A lone methionine sits beside a cluster of isoleucines at this site on a cyclic nucleotide-binding protein from Desulfobacteraceae. The site spans strands, helices and loops, and also includes polar and charged side chains.

The target sequence is: MVTRDELRKNIILEYLTDEMLDELSIITIVIKAKKGTVIYTEGDSAQNVYMLKSGKVLLEQKISPTISVMVNSIDPGESFGWAFLLDKGSNALTATCNEDCEIYMINRDVVLDLMDKDQSLGFMMMKQLSAVLKRRLDQRTIQFLNSVKSHPDIKGLEEC

The starting design, an 80-residue minibinder, is: SKYDFFDGAVDVRNILLTGDMSPEDIAEAKAILRDAAEDATGKQRPILEDIIEALEAGAPKKDVSRMLEDGIAAYQLGRV

Predicted starting complex, target first:
């Protein structure tokens, strides 16, 4: 069973009370995965949410049969798979261990059930998750603008 | 037995996640599930037995992992 002190190291859980962390501890599963393990694949049904305790996870998307683009890297204390908490869509990215990892996993429906029963917990988690998602959206915007600036037609103009 | 329903299902989930469904992985998974089934409740035992049967039938890793996750979630929700 994961301890409340270990859970609090995760950014989206940092400000939860000790009681709230104890409730989460009961539903959290610890996974140990070797480098190269695929945690979830783009296009699969999203069933779980994850938090990285140790190691490194890469979030990637295929752009061709032989080329994948790294969209995000996940460091210890960060969460992934949480964007699908509010819908039943497919995973948009593939999550792969870039090192040996220890990962906390919670079933999507189980965490939603907890949030319904403890709405203060639900509010605090969703507030923190919204901040993380906004930060990731901002990063995507910067990545897009940098790609536009790096286009040969645009790059030539900037160098003038 | 060494495993209850939850501990057995979680350990097998981890074995299958980190492994390649090798004969050794499958044999270890089945042994854990059989041990857990010895003390399982009437609601829990069919779940474990269905997973064992799927492993014996050579079901894909994705399908077996889904069965394990569904069983674990049902337990955590108080349904089994």
């Amino acid at each position: 069973m994961v301890t409340r002190d270990e859970l609090r190291k995760n950014i989206i859980l940092e400000y939860l009370t000790d009681e709230m962390l104890d409730e989460l501890s009961i539903i959290t599963i610890v996974i140990k995965a070797k480098k190269g393990t695929v945690i979830y694949t783009e296009g699969d049904s999203a069933q779980n949410v994850y938090m990285l305790k140790s190691g490194k996870v890469l979030l990637e998307q295929k752009i061709s049969p032989t080329i994948s683009v790294m969209v995000n890297s996940i460091d210890p204390g960060e969460s992934f798979g949480w964007a699908f908490l509010l819908d039943k869509g497919s995973n948009a990215l593939t999550a792969t261990c870039n090192e040996d990892c220890e990962i906390y996993m919670i079933n999507r429906d189980v965490v939603l059930d907890l949030m319904d029963k403890d709405q203060s917990l639900g509010f605090m988690m969703m507030k923190q998750l919204s901040a993380v998602l906004k930060r990731r959206l901002d990063q995507r915007t910067i990545q897009f603008l940098n790609s536009v600036k790096s286009h040969p037609d645009i790059k030539g103009l900037e160098e003038c | 037995s060494k495993y209850d329903f939850f501990d057995g299902a979680v350990d097998v989930r981890n074995i299958l996640l980190t492994g390649d469904m090798s004969p050794e992985d499958i044999a270890e998974a089945k042994a854990i599930l059989r041990d857990a089934a010895e003390d399982a409740t009437g609601k829990q035992r069919p779940i474990l037995e269905d997973i064992i049967e799927a492993l014996e039938a050579g079901a894909p890793k994705k399908d077996v992992s889904r069965m394990l996750e569904d069983g674990i979630a049902a337990y955590q929700l108080g349904r089994v």

All structures and binding outcomes here are predictions drawn from modelled interfaces, not measurements. Every mutation is in the binder, and each variant is made from, and compared with, the best design so far.

## Position 76, helix 4

Q: How does Gln76Trp affect the thermodynamic favourability of binding?

A: It is predicted to go down. Gln76 hydrogen-bonds to the backbone of target Ile27 and rests against target Val110, whereas the tryptophan variant cannot be placed reliably. The bulky ring may fit poorly and forfeit that bond, and the starting design stays.

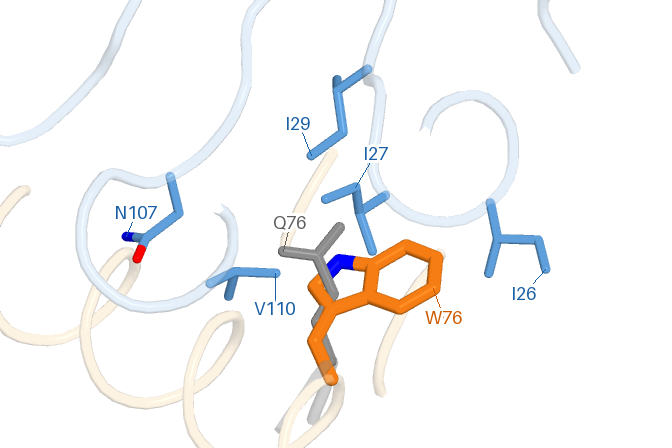
Gln76Trp, with the old side chain in gray, the new one in orange, and target residues including Ile27 and Val110 in blue. Throughout, dashed lines are the polar contacts of just the one model drawn; the text goes by what most predictions agree on, which may be fewer bonds.

## Position 69, helix 4

Q: Does Glu69Leu strengthen the binder's hold on the target?

A: No, predicted binding gets far weaker. Glu69 only grazes target Gln47, Asn48 and Asn107, yet with leucine no dependable binding arrangement emerges. These amide neighbours probably suit a polar side chain better. Glu69 stays.

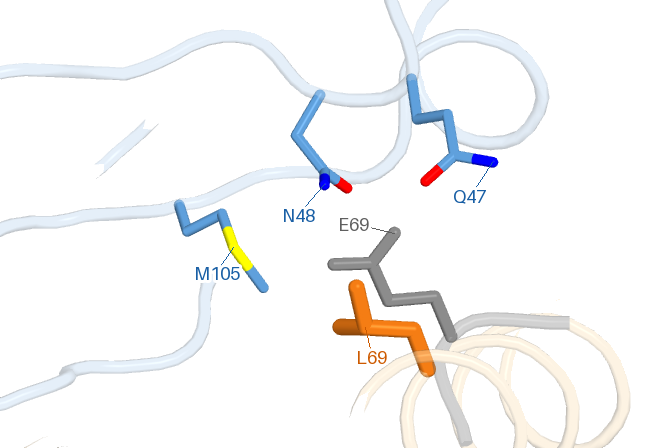
Glu69Leu beside target Gln47, Asn48 and Met105.

## Position 13, helix 1

Q: After Arg13Met, how well does the binder bind?

A: Far better than before, by prediction. Both residues lie against target Met105, but methionine does so without a charge, which plausibly suits this nonpolar spot. Binder Asn14 also gains a hydrogen bond to the backbone of target Lys32, while binder Leu17 loses contact with target Thr37. Arg13Met is carried forward.

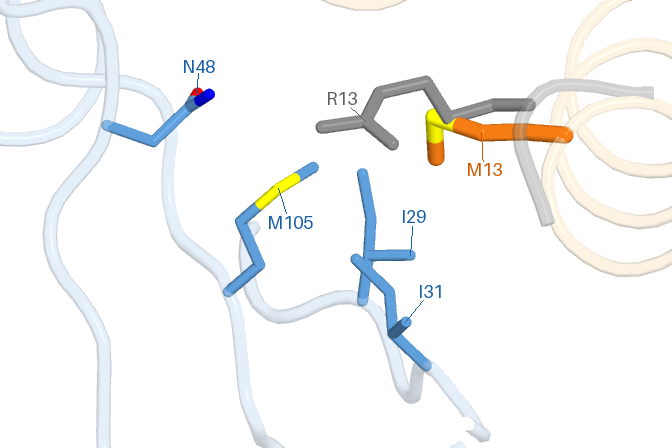
Arg13Met beside target Ile29, Ile31 and Met105.

## Positions 14 and 73

Q: What does Asn14Leu/Ala73Tyr do to the favourability of binding?

A: It is predicted to fall sharply. Asn14 hydrogen-bonds to the backbone of target Val30 and Lys32, and Ala73 sits against target Asn107. The variant has no trustworthy placement and is dropped. Leucine's side chain cannot make those bonds and tyrosine may be too large, but the two effects cannot be separated.

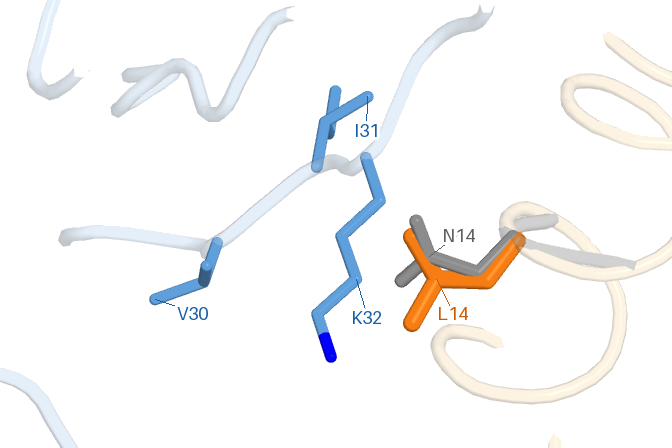
Asn14Leu, laid onto the earlier design's pose, beside target Val30, Ile31 and Lys32.

## Position 77, helix 4

Q: Does Leu77Ile tighten the binder's grip?

A: No, modelled binding weakens. Leucine reaches target Val110 and Asp113, while isoleucine keeps only Val110. Branching nearer the backbone may shorten its reach, and new contacts from binder Met13 to target Ile29 and binder Gln76 to target Ile27 do not compensate. Leu77 stays.

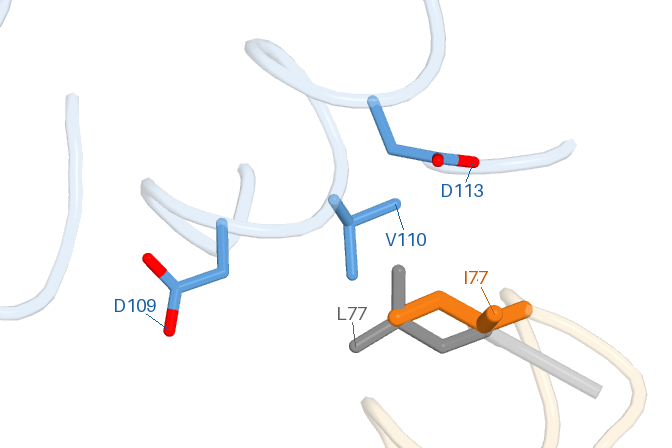
Leu77Ile beside target Asp109, Val110 and Asp113.

## Position 73, helix 4

Q: How well does the binder bind after Ala73Glu?

A: It is expected to bind far less well. Glutamate keeps alanine's contact with target Asn107 but brings a negative charge close to target Asp109. Repulsion is the likely cost, and Ala73 stays.

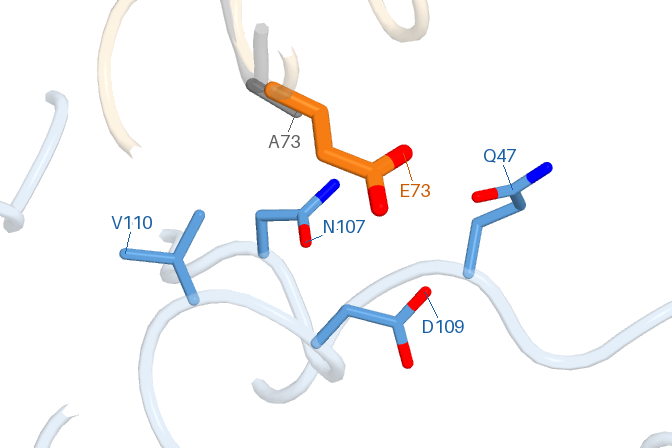
Ala73Glu beside target Asn107, Asp109 and Val110.

## Position 6, helix 1

Q: How is the favourability of binding affected by Phe6Met?

A: It is essentially unaffected in the model. Phenylalanine leans on target Ile29 and methionine only brushes it, so close aromatic packing seems dispensable here. The mutation is not kept.

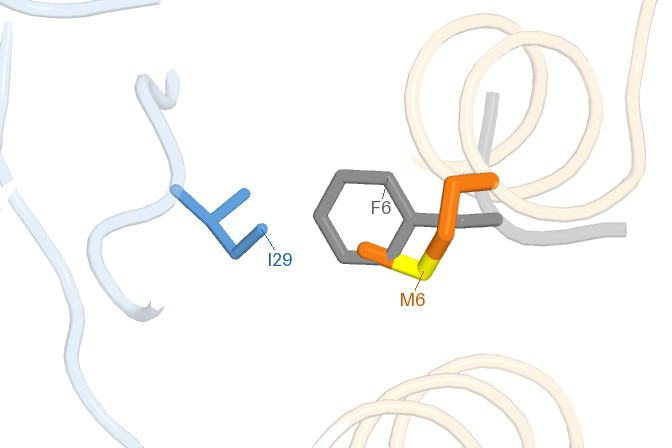
Phe6Met beside target Ile29.

## Position 44, helix 3

Q: Does Gln44Arg strengthen binding?

A: No, predicted binding stays roughly where it was. Neither side chain makes lasting contact with the target, which probably explains why the added charge matters little. The binder keeps Gln44.

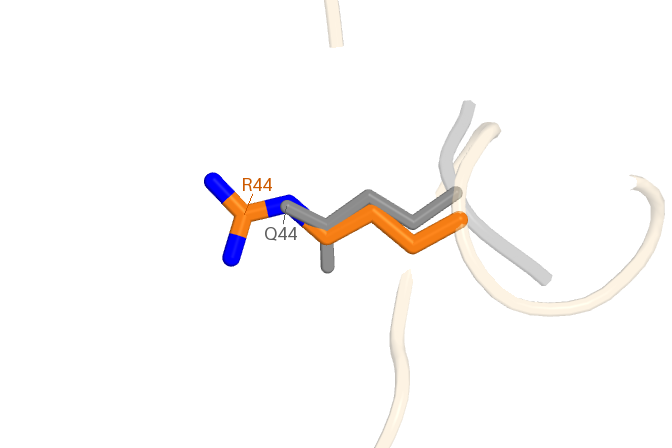
Gln44Arg, with no target residue close enough to be drawn.

## Position 72, helix 4

Q: After Ile72Met, how well does the binder bind?

A: About as well as before, by prediction. Methionine settles against target Ile29, which isoleucine hardly reaches, but binder Met13 loses its contact with target Met105. The gain and loss may cancel, and Ile72 stays.

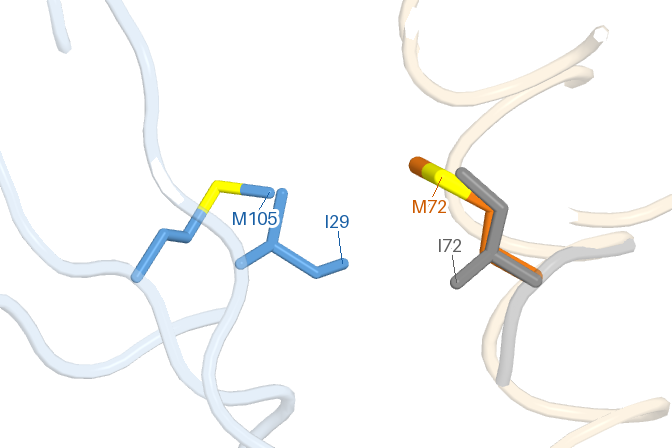
Ile72Met beside target Ile29 and Met105.

## An amide at position 69

Q: How does Glu69Gln change the favourability of binding?

A: The computed favourability is about the same. In the best design so far, Glu69 hydrogen-bonds to target Asn48, and glutamine does likewise. The bond appears to matter more than the charge. Glu69 is retained.

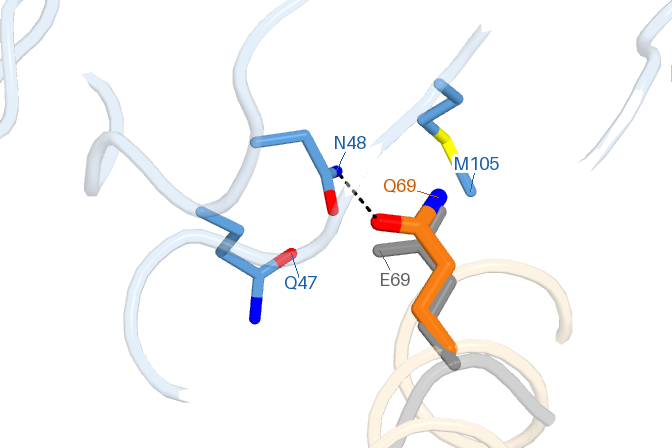
Glu69Gln beside target Gln47, Asn48 and Met105.

## A ring at position 69

Q: Does Glu69His give the binder a firmer hold?

A: No, binding is predicted to be much weaker. Glutamate bonds to target Asn48, whereas the histidine variant's position on the target is uncertain. Polarity alone seems insufficient: the reach and flexibility shared by glutamate and glutamine may also be needed. Glu69 stays.

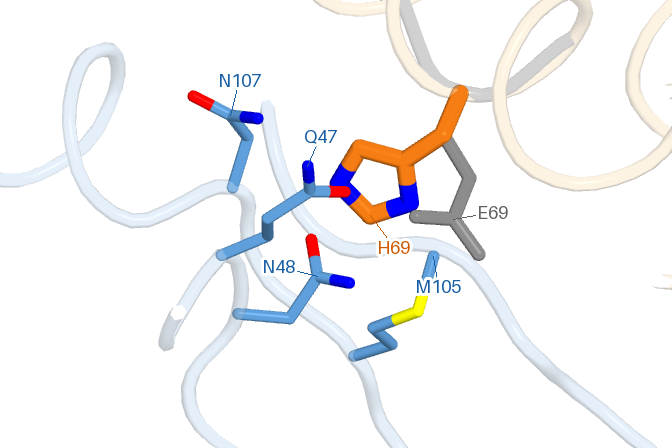
Glu69His, laid onto the earlier design's pose, beside target Gln47, Asn48 and Asn107.

## Glycine at position 6

Q: How well does the binder bind with Phe6Gly?

A: Less well than before, in the model, so it is dropped. The contact with target Ile29 disappears, as does the salt bridge between binder Lys62 and target Asp44. Glycine's flexibility may also unsettle helix 1 in a way methionine does not.

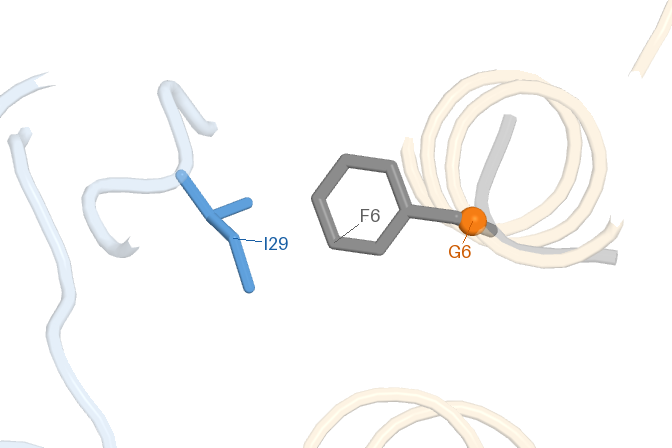
Phe6Gly beside target Ile29.

## Positions 6 and 18

Q: How does Phe6Glu/Thr18Ser affect the favourability of binding?

A: It is predicted to go up. Phe6 and Thr18 rest on target Ile29 and Lys32 respectively, whereas Glu6 only skims target Ile26 and Ile29, and Ser18 skims target Lys32 and Lys34. The benefit may arise elsewhere: binder Asp20 gains a salt bridge with target Lys34, and binder Gln76 gains packing against target Ile27. Neither mutation can be credited alone, and both are carried forward.

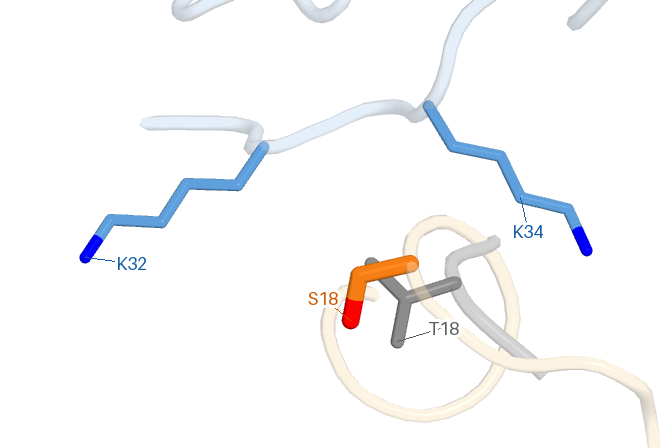
Thr18Ser beside target Lys32 and Lys34.

## Positions 62 and 76

Q: Does Lys62Phe/Gln76Phe strengthen the binder's hold?

A: No, computed binding gets weaker. Phe62 gives up lysine's salt bridge with target Asp44. Phe76 still meets target Ile27 and Val110 and adds Ile29, but loses the hydrogen bond to the Ile27 backbone. The extra packing apparently fails to repay the polar losses, though either mutation could be responsible. Neither is kept.

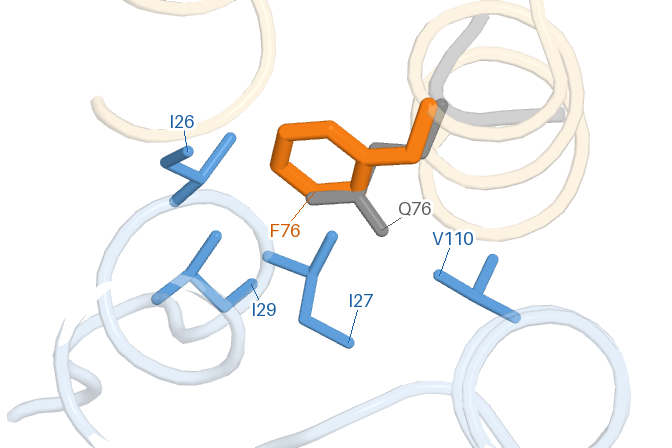
Gln76Phe beside target Ile27, Ile29 and Val110.

## Position 17, helix 1

Q: After Leu17Ile, how well does the binder bind?

A: It is expected to bind better. Both side chains contact target Ile31, but the neighbouring binder Ser18 now lies against target Lys34 and hydrogen-bonds to its backbone and to target Thr37. Isoleucine's shape may seat the loop more favourably, even though binder Asp20 loses its salt bridge with target Lys34. Leu17Ile is carried forward.

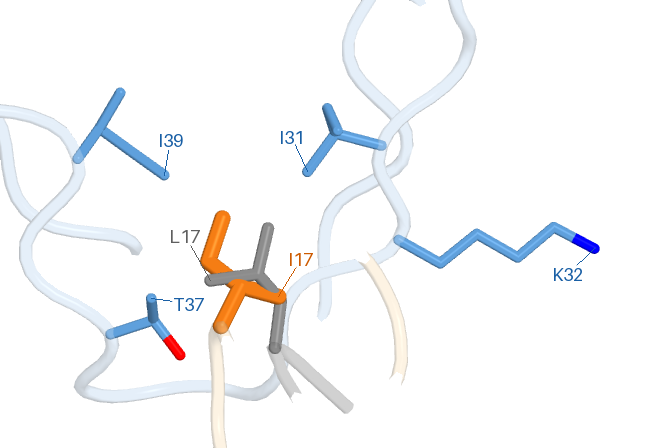
Leu17Ile beside target Ile31, Lys32 and Thr37.

## Histidine at position 76

Q: What does Gln76His do to the favourability of binding?

A: It is predicted to stay about level. Histidine preserves the packing on target Ile27 and Val110, and its hydrogen bond goes to the backbone of target Ile26 instead of Ile27. A ring seems acceptable if it still bonds to this stretch of backbone. Gln76 stays.

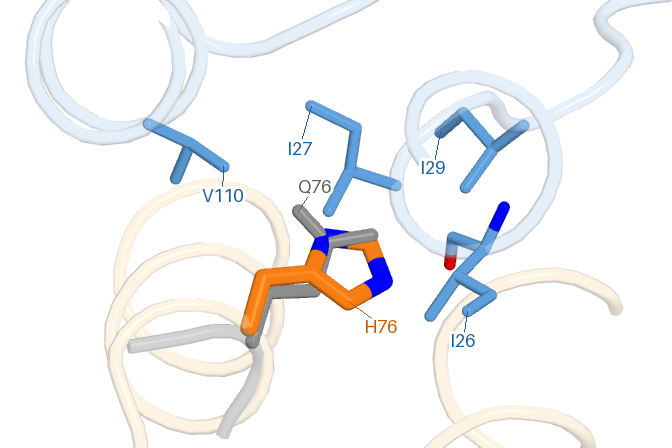
Gln76His beside target Ile26, Ile27 and Val110.

## Position 10, helix 1

Q: Does Val10Pro tighten binding?

A: No, modelled binding becomes far weaker. Valine sits against target Ile29, which proline scarcely meets, and proline probably distorts the helix. Binder Ser18 loses its hold on target Lys34 and Thr37, bonding instead to the backbone of target Lys32, while binder Ile17 picks up target Ala33. Val10 stays.

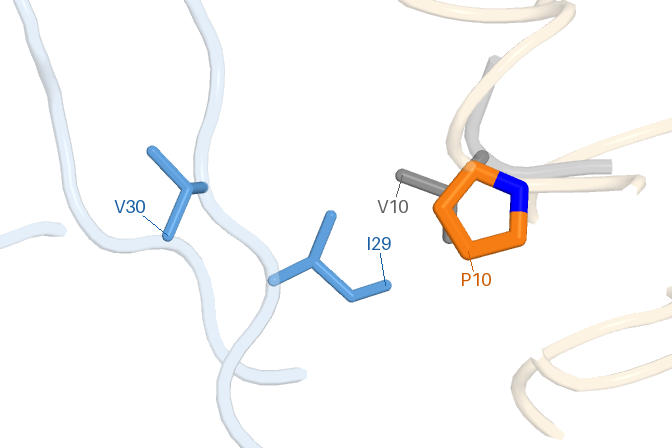
Val10Pro beside target Ile29 and Val30.

## Positions 18 and 73

Q: How well does the binder bind after Ser18Ala/Ala73Gly?

A: Far less well, by prediction. Ala18 loses serine's hydrogen bonds to target Lys34 and Thr37, and Gly73 only brushes target Asn107, where alanine nestles. Binder Ile17 gains contact with target Ala33 without rescuing the variant. The missing hydroxyl, a more flexible helix 4, or both could be the cause. Neither mutation is kept.

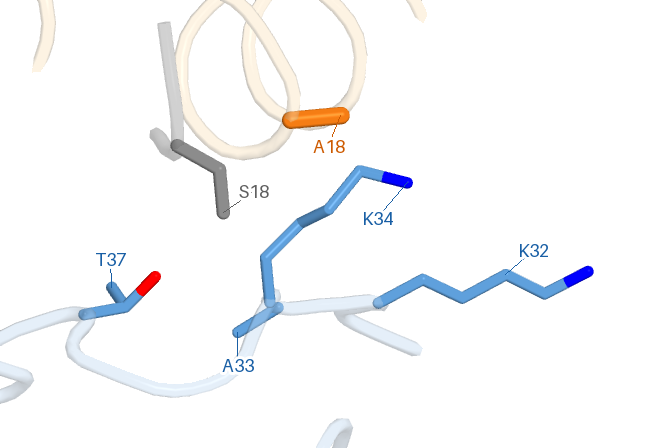
Ser18Ala beside target Lys32, Lys34 and Thr37.

## Alanine at position 10

Q: How is the favourability of binding affected by Val10Ala?

A: It is about unchanged in the model. Alanine still contacts target Ile29, and binder Glu6 now joins it there, while binder Met13 loses contact with target Ile31. This suggests that proline's penalty comes from its backbone constraints more than from the loss of valine's bulk. Val10 is retained.

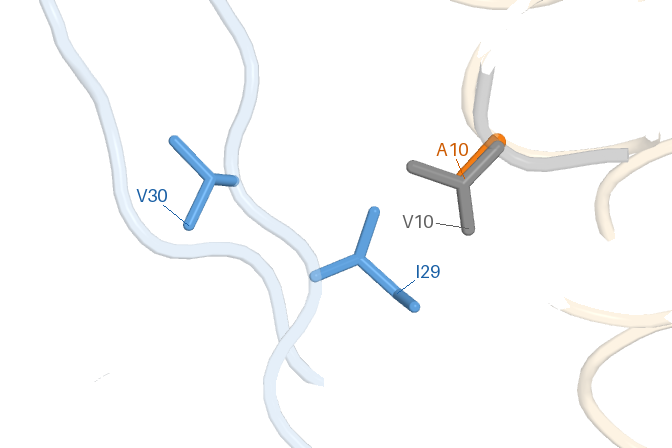
Val10Ala beside target Ile29 and Val30.

## What this target wants

The best design overall carries Phe6Glu/Arg13Met/Leu17Ile/Thr18Ser. It is predicted to bind far better than the start, and its interface is modelled with confidence.

Its sequence is: SKYDFEDGAVDVMNILISGDMSPEDIAEAKAILRDAAEDATGKQRPILEDIIEALEAGAPKKDVSRMLEDGIAAYQLGRV

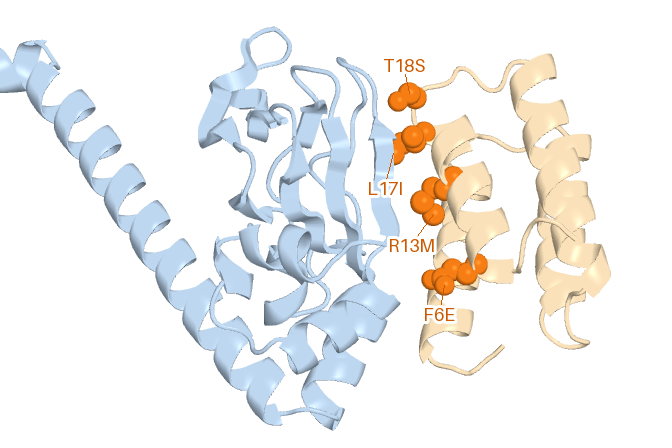
The whole final complex, with the target in pale blue, the binder in pale orange, and side chains that differ from the start as orange spheres.

Along binder helix 1, the predictions favour nonpolar side chains facing target Ile29, Ile31 and Met105: valine or alanine at position 10, methionine at 13 and isoleucine at 17. Short polar residues accompany them, with binder Asn14 bonding to the backbone of target Val30 and Lys32, and binder Ser18, in the following loop, to target Thr37 and the Lys34 backbone. Binder position 6 need not be aromatic.

On binder helix 4, they favour glutamate or glutamine at 69 to bond with target Asn48, isoleucine or methionine at 72 beside target Ile29, and alanine at 73 against target Asn107. Position 76 suits glutamine or histidine, both able to bond to the target's backbone, and 77 suits leucine, which spans target Val110 and Asp113.

The predictions disfavour proline at binder position 10, glycine at 6, leucine or histidine at 69, tryptophan at 76, isoleucine at 77, and a negative charge at 73 near target Asp109. Although the site is rich in isoleucine, every variant that trades a hydrogen-bonding interface residue for a nonpolar one is predicted to bind less well, with the caveat that several of them change two positions at once.